The starting design was a 73-residue minibinder whose two helices lay against a helix and the following loop near the C-terminus of a bacterial HIT domain-containing protein. No binder described here was made or assayed, and all structures and binding effects are predictions.

Target sequence: MFTLHSRLEQDTIPVADLGVSRLCMMNDARYPWFILIPRVGGITELYELEQEVLVQVMKESCALAEAMMQAFHGQKMNVAALGNIVPQLHIHHVVRAEGDAAWPAPVWGVGQTEPMGTAQARARIQVLLPELITRLPDLAVA

Starting binder sequence: NNGLTLEEQIKAITEEYEEFSKIVYDAFSAAFKRNAKKGGDSRIDAKLQKLYDKIMAEIKEDYLERLKAAFAQ

The predicted pose of the binder on its target:
Amino acid sequence: MFTLHSRLEQDTIPVADLGVSRLCMMNDARYPWFILIPRVGGITELYELEQEVLVQVMKESCALAEAMMQAFHGQKMNVAALGNIVPQLHIHHVVRAEGDAAWPAPVWGVGQTEPMGTAQARARIQVLLPELITRLPDLAVA
Amino acid sequence: NNGLTLEEQIKAITEEYEEFSKIVYDAFSAAFKRNAKKGGDSRIDAKLQKLYDKIMAEIKEDYLERLKAAFAQ
């Protein structure tokens, strides 16, 4: 049984369900920052996924990364699965550019989260979705 | 209303609506063009159009609600 970890649910904004992953957005205005969570119960690490699921997750990750880079005009994509606080497997995707709040450091542990208002959060998601649909046309918007 | 006159509130609400509409239009236009270059899959076009129409309706509804609120003050 897949259940989204309560801290992920609290700290993110739902975006869509993809083939095998749930897509959420971090509530942080400082970066375009989206998280893929494979909808597989009891999984904490990538190597625990069945091979076919792992391949699909990586396809979704690459499609997301390309869509984000196009939508947000970034210089670099950062992709990371950390999990020291929330052990449920979740894969961060963060668009980075010179002059962003943490550049050139990873975003973890730098500065303070800047929550978005409803309108700003919606706009960010709405800019991503059309680019994501061209790459993953079967997604279900949340 | 942060100290704005009614006229100033209406102008700000309208400008935000127009800016937001343009941002969404531009994003969807880019996606339609990308799909056309990839072979023009009609199912993708339909999905893009349906989502675009829904989003634009929501933006317009928000705009009208904000105008209604400003006039009620």

On the binder's first helix, Phe20 rested on target Ala123, Ala27 on target Val127, and Phe28 and Ala31 on target Pro130. Binder Arg34 hydrogen-bonded to target Gln70 and formed a salt bridge with target Glu131. From the second helix, Ile44, Leu48, Leu51 and Ile55 covered a largely nonpolar stretch of the target, while Lys47 hydrogen-bonded to the loop's backbone. Each variant changed the current lead, initially this design, and was compared with it.

## Variant 1: positions 44 and 62

Binder Ile44 packed against target Thr134, and Asp62 grazed target Arg122. Following p.Ile44Tyr and p.Asp62Glu, the complex showed greatly impaired predicted binding. Tyr44 lay on target Pro137 instead, Glu62 formed a salt bridge with Arg122, and binder Arg34 lost its hydrogen bond to target Gln70. The ring may have been too bulky for its site, though the longer acid could also have contributed.

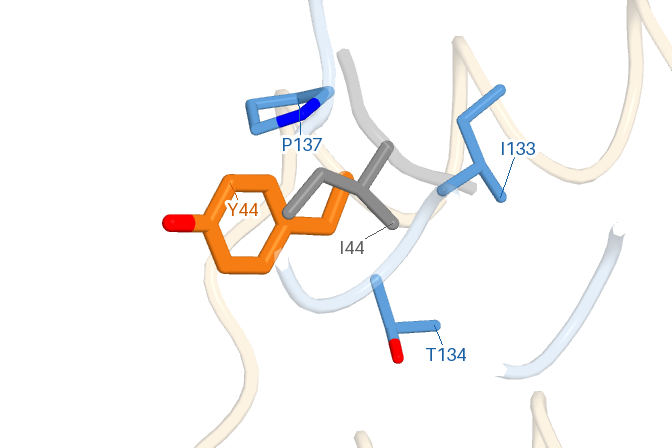
The p.Ile44Tyr site with target Ile133, Thr134 and Pro137, showing the old side chain in gray, the new one in orange and target residues in blue. Here and below, any dashes link polar atoms that lie close in one sampled model; only those that persist from model to model count as bonds in the text.

## Variant 2: positions 44 and 51

The substitutions p.Ile44Val and p.Leu51Glu replaced the isoleucine on target Thr134 and a leucine touching target Leu129 and Val141. Their predicted effect on affinity was beneficial, and this variant became the current lead. Val44 reached both Thr134 and Pro137 of the target, while Glu51 lay against its Ile133 and Val141. Binder hydrogen bonds from Arg34 to target Gln70 and from Lys47 to target Pro137 were lost. Valine may have fitted the helix–loop junction better, and glutamate can pack through its methylenes while leaving its charge in water.

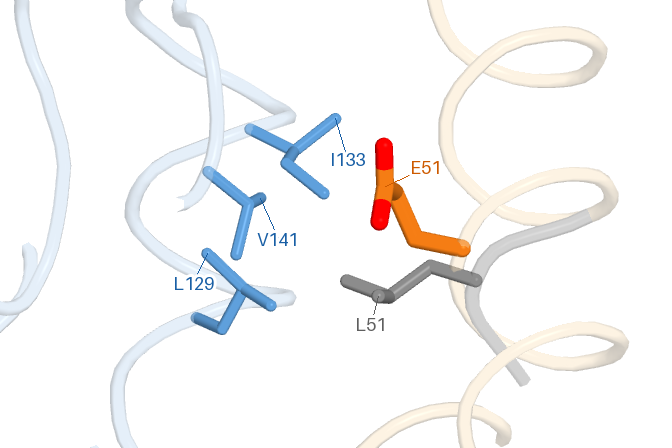
The p.Leu51Glu site with target Leu129, Ile133 and Val141.

## Variant 3: positions 20 and 48

Binder Phe20 now covered target Arg122, Ala123 and Gln126, and Leu48 sat on target Pro130 and Ile133. For the variant with p.Phe20Glu and p.Leu48Trp, predicted affinity fell sharply. Glu20 traded its packing for a salt bridge with Arg122. Trp48 kept leucine's partners and hydrogen-bonded to the Pro130 backbone, but binder Val44 left target Thr134. Lost nonpolar cover or crowding by the indole probably outweighed the new polar bonds.

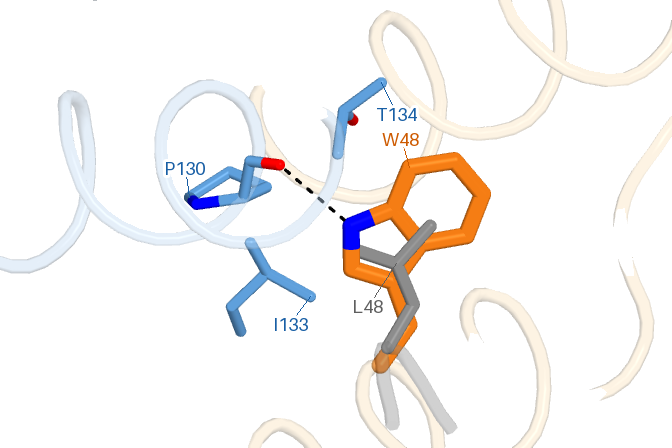
The p.Leu48Trp site with target Pro130, Ile133 and Thr134.

## Variant 4: positions 34 and 51

Here p.Arg34Ser removed the arginine touching target Gln70 and Glu131, and p.Glu51Trp enlarged the residue on target Ile133 and Val141. What they did to modelled binding was weaken it. Ser34 had no stable partner, while Trp51 also reached target Ala140. Binder Lys47 swung from target Ile133 and Leu139 to a salt bridge with Asp138. Losing the Glu131 pairing and dislodging Lys47 were both plausible costs.

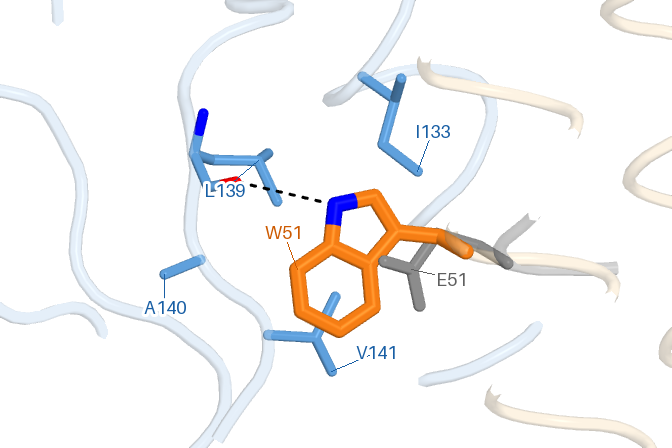
The p.Glu51Trp site with target Ile133, Leu139, Ala140 and Val141.

## Variant 5: positions 27 and 47

Binder Ala27 lightly touched target Gln126, Val127 and Pro130, while Lys47 lay along target Ile133 and Leu139, hydrogen-bonding to the latter's backbone. Introducing p.Ala27Trp and p.Lys47Val greatly lowered predicted affinity. No reliable bound arrangement emerged. Tryptophan may not have fitted so close to the target helix, and valine could not have supplied lysine's reach or side-chain hydrogen bond.

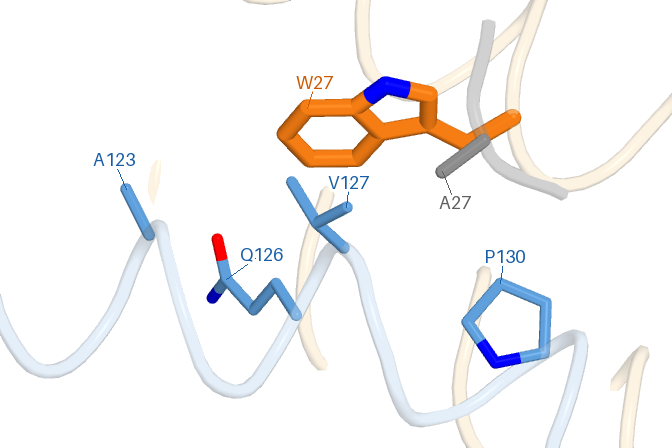
The p.Ala27Trp site with target Ala123, Gln126, Val127 and Pro130.

## Variant 6: positions 31 and 62

Binder Ala31 rested on target Pro130, and in the current lead Asp62 formed a salt bridge with target Arg122. Applied to that lead, p.Ala31Arg and p.Asp62Gly strongly disfavored predicted binding. The binder's placement was too uncertain to read contacts. Arginine may have overfilled a tight spot, while glycine removed a charge and tends to destabilize helices.

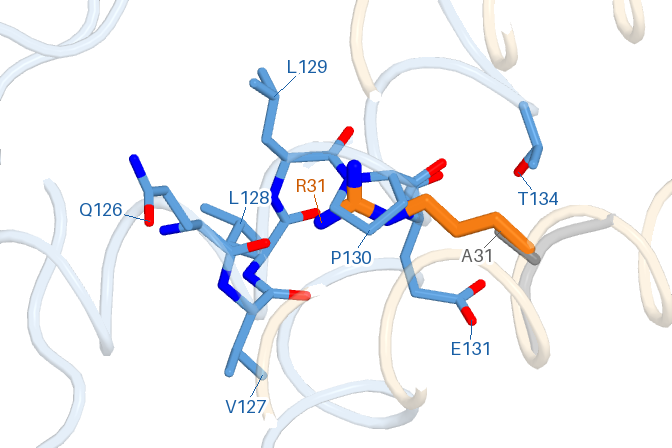
The p.Ala31Arg variant laid onto the earlier design's pose, with target residues Gln126 through Glu131 and Thr134.

## Variant 7: positions 20 and 58

Binder Phe20 spanned target Arg122, Ala123 and Gln126, whereas Glu58 had no lasting contact. Following p.Phe20Val and p.Glu58Ala, the complex showed essentially unchanged predicted binding, and the current lead stayed. Val20 only brushed Gln126, and Ala58 remained clear of the target. The aromatic ring appeared dispensable despite its broad contact.

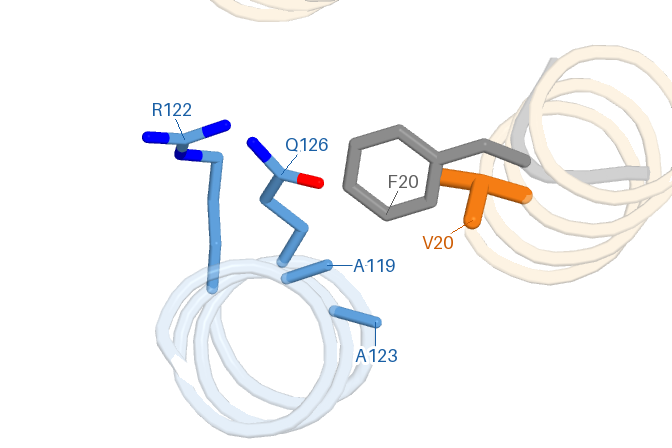
The p.Phe20Val site with target Ala119, Arg122, Ala123 and Gln126.

## Variant 8: positions 43 and 60

The substitutions p.Arg43Lys and p.Lys60Glu changed binder residues that did not consistently touch the target. The computed effect on affinity was beneficial, and both joined Val44 and Glu51 in the current lead. Lys43 packed on target Pro137 and formed a salt bridge with target Asp138. Binder Ile23 gained contact with target Ala123, and Arg34 regained its hydrogen bond to target Gln70. The new grip on the loop was the likelier explanation, although Glu60, still without a partner, could have acted through overall charge or helix stability.

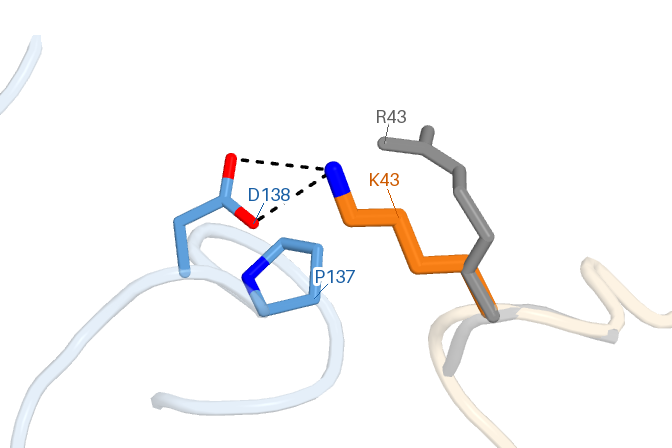
The p.Arg43Lys site with target Pro137 and Asp138.

## Variant 9: positions 34 and 51

Binder Arg34 engaged target Gln70 and Glu131, and Glu51 rested on target Ile133 and Val141. With p.Arg34Gln and p.Glu51Ile, predicted affinity fell steeply. Ile51 kept the same partners, but Gln34 merely skimmed target Glu131 and Arg135. As with serine, a neutral residue at 34 gave up the salt bridge, a likely cost, though position 51 changed on both occasions too.

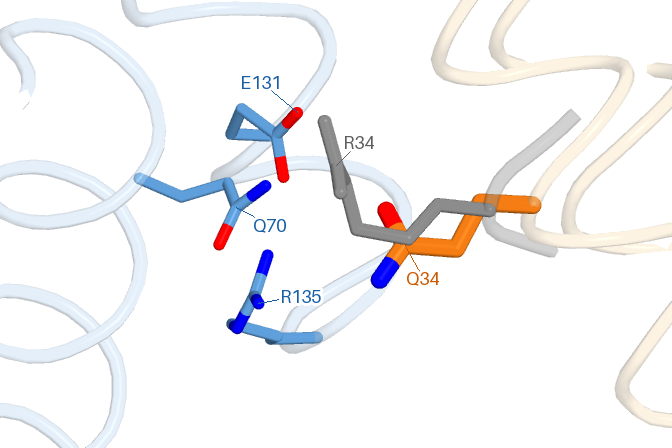
The p.Arg34Gln site with target Gln70, Glu131 and Arg135.

## Variant 10: positions 44 and 62

Next, p.Val44Ala shortened the residue on target Thr134 and Pro137, and p.Asp62Ala removed the partner of target Arg122. Together they weakened modelled binding greatly. Ala44 hardly reached the target, Ala62 had no stable contact, and binder Phe20 slid from its usual partners to target Ala119. An underfilled junction, the missing salt bridge or both may have loosened the interface.

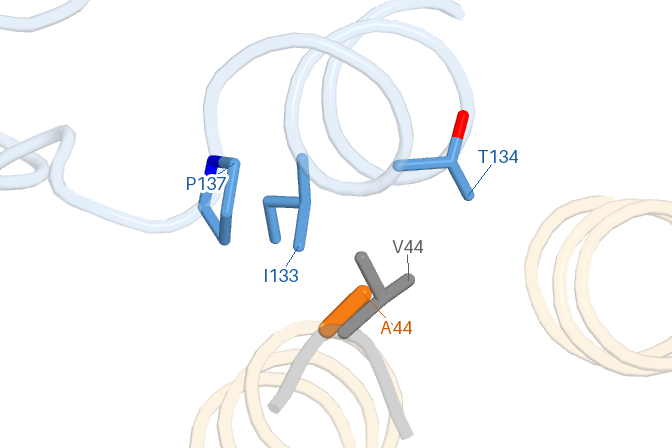
The p.Val44Ala site with target Ile133, Thr134 and Pro137.

## Variant 11: positions 24 and 38

Binder Val24 packed against target Gln126, and Lys38 sat near the similarly charged target Arg135. Introducing p.Val24Ser and p.Lys38Tyr lowered predicted affinity. Ser24 kept only faint contact, and Tyr38 found no partner. Binder Phe20 shifted toward target Ala119, and Ile23 left target Ala123. Looser packing along the first helix seemed to outweigh any relief of repulsion.

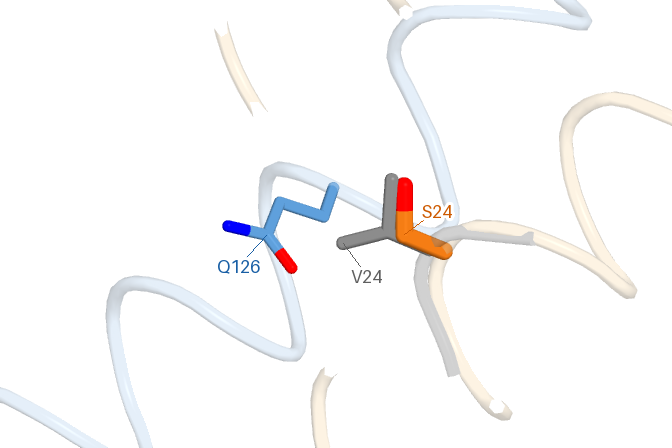
The p.Val24Ser site with target Gln126.

## Variant 12: positions 20 and 28

Binder Phe20 lay over target Arg122, Ala123 and Gln126, and Phe28 over target Pro130. Applied to the current lead, p.Phe20Met and p.Phe28Trp were roughly binding-neutral in the prediction and were not kept. Met20 touched target Ala119, Arg122 and Ala123. Trp28 packed on target Pro130 and Ile133 and hydrogen-bonded to Gln126, while binder Arg34 lost its hydrogen bond to target Gln70. Gains and losses may have cancelled.

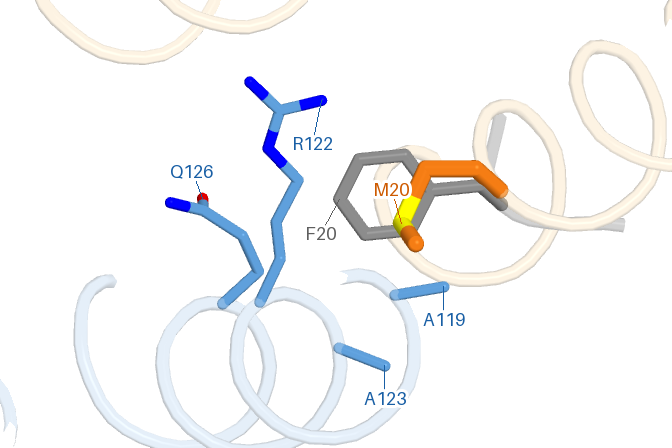
The p.Phe20Met site with target Ala119, Arg122, Ala123 and Gln126.

## Variant 13: positions 38 and 48

Binder Lys38 neighbored target Arg135, and Leu48 packed on target Pro130 and Ile133. Following p.Lys38Leu and p.Leu48Phe, the complex showed severely impaired predicted binding. No dependable pose was found. As with tryptophan, a rigid ring at 48 may have fitted poorly, although a cost from replacing Lys38 could not be excluded.

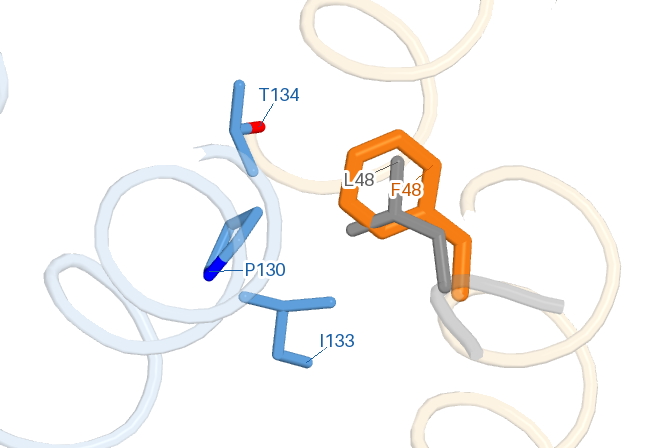
The p.Leu48Phe site with target Pro130, Ile133 and Thr134.

## Variant 14: positions 20 and 48

The substitutions p.Phe20Tyr and p.Leu48Pro altered the ring on target Arg122, Ala123 and Gln126 and the leucine on target Pro130 and Ile133. The expected effect on affinity was strongly detrimental. The binding geometry was again unresolved. Proline, which lacks the amide hydrogen needed within a helix, was a likelier cause than the added hydroxyl.

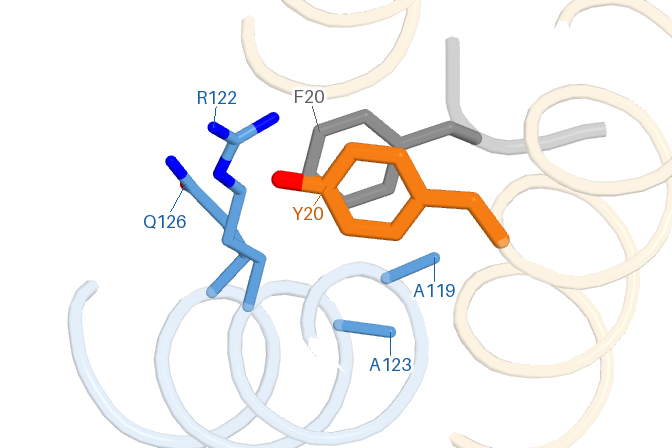
The p.Phe20Tyr site with target Ala119, Arg122, Ala123 and Gln126.

## Variant 15: positions 20 and 23

Binder Phe20 and Ile23 shared target Ala123, with Phe20 also touching target Arg122 and Gln126. For the variant carrying p.Phe20Leu and p.Ile23Glu, predicted affinity dropped far below the current lead's. Leu20 kept only Ala123, and Glu23 lay on target Val127. Binder Val24 left target Gln126, and Lys43 and Lys47 both stopped packing on target Pro137. Since valine and methionine had been tolerated at 20, a charge against nonpolar Val127 was the stronger suspect.

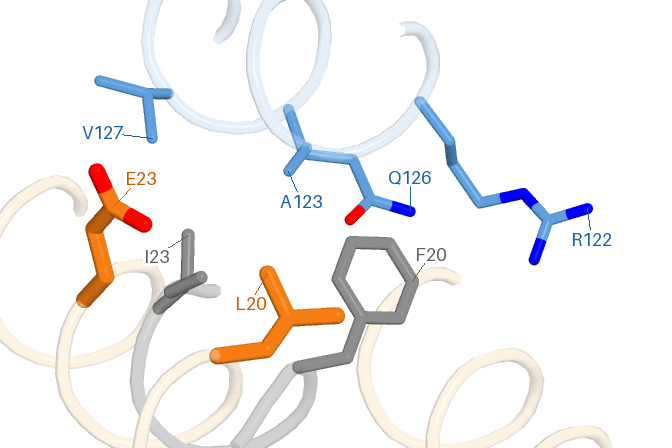
The p.Phe20Leu and p.Ile23Glu sites with target Arg122, Ala123, Gln126 and Val127.

## Variant 16: positions 20 and 27

Binder Phe20 covered target Arg122, Ala123 and Gln126, and Ala27 skimmed target Gln126, Val127 and Pro130. The substitutions p.Phe20Ile and p.Ala27Ser left modelled binding about as it was and were not adopted. Ile20 retained Arg122 and Ala123, and Ser27 kept alanine's light contacts, though binder Ile23 left Ala123. Serine was apparently small enough to fit.

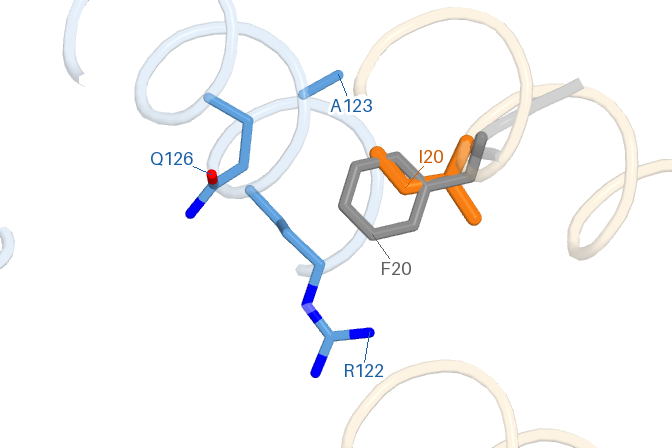
The p.Phe20Ile site with target Arg122, Ala123 and Gln126.

## The final design and the target's preferences

The best design was variant 8, carrying p.Arg43Lys, p.Ile44Val, p.Leu51Glu and p.Lys60Glu. Its interface was modelled with confidence, and its predicted binding was far better than the starting design's.

Final binder sequence: NNGLTLEEQIKAITEEYEEFSKIVYDAFSAAFKRNAKKGGDSKVDAKLQKEYDKIMAEIEEDYLERLKAAFAQ

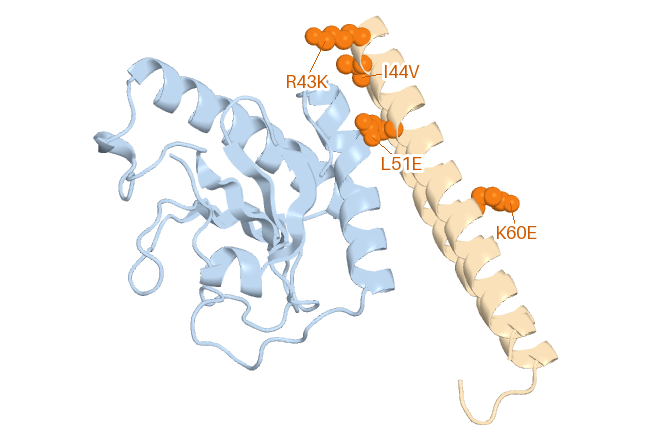
The final complex, with the target in pale blue, the binder in pale orange and side chains that differ from the start as orange spheres.

Because substitutions came in pairs, single-position preferences remained inferences. The predictions favored moderately sized nonpolar side chains along the target helix: binder Leu48 on Pro130 and Ile133, Val44 on Thr134 and Pro137, Ile23 on Ala123, and Val24 and Ile55 on Gln126. Small residues suited binder positions 27 and 31. Position 20 tolerated phenylalanine, valine, methionine or isoleucine, and position 28 either phenylalanine or tryptophan.

Around that core, the predictions favored charged binder residues: Arg34 for target Gln70 and Glu131, Lys43 for target Asp138, Lys47 for the target's Leu139 backbone, Asp62 for target Arg122, and Glu51 lying against target Ile133 and Val141.

The changes to avoid, judging by the variants with poorer predicted binding, were aromatic rings at binder positions 44 and 48, alanine at 44, proline at 48, bulk at 27 or 31, glutamate at 20 or 23, and loss of Arg34, Lys47 or Asp62. Replacing Lys38 to relieve its apparent repulsion brought no predicted gain in either pairing tried.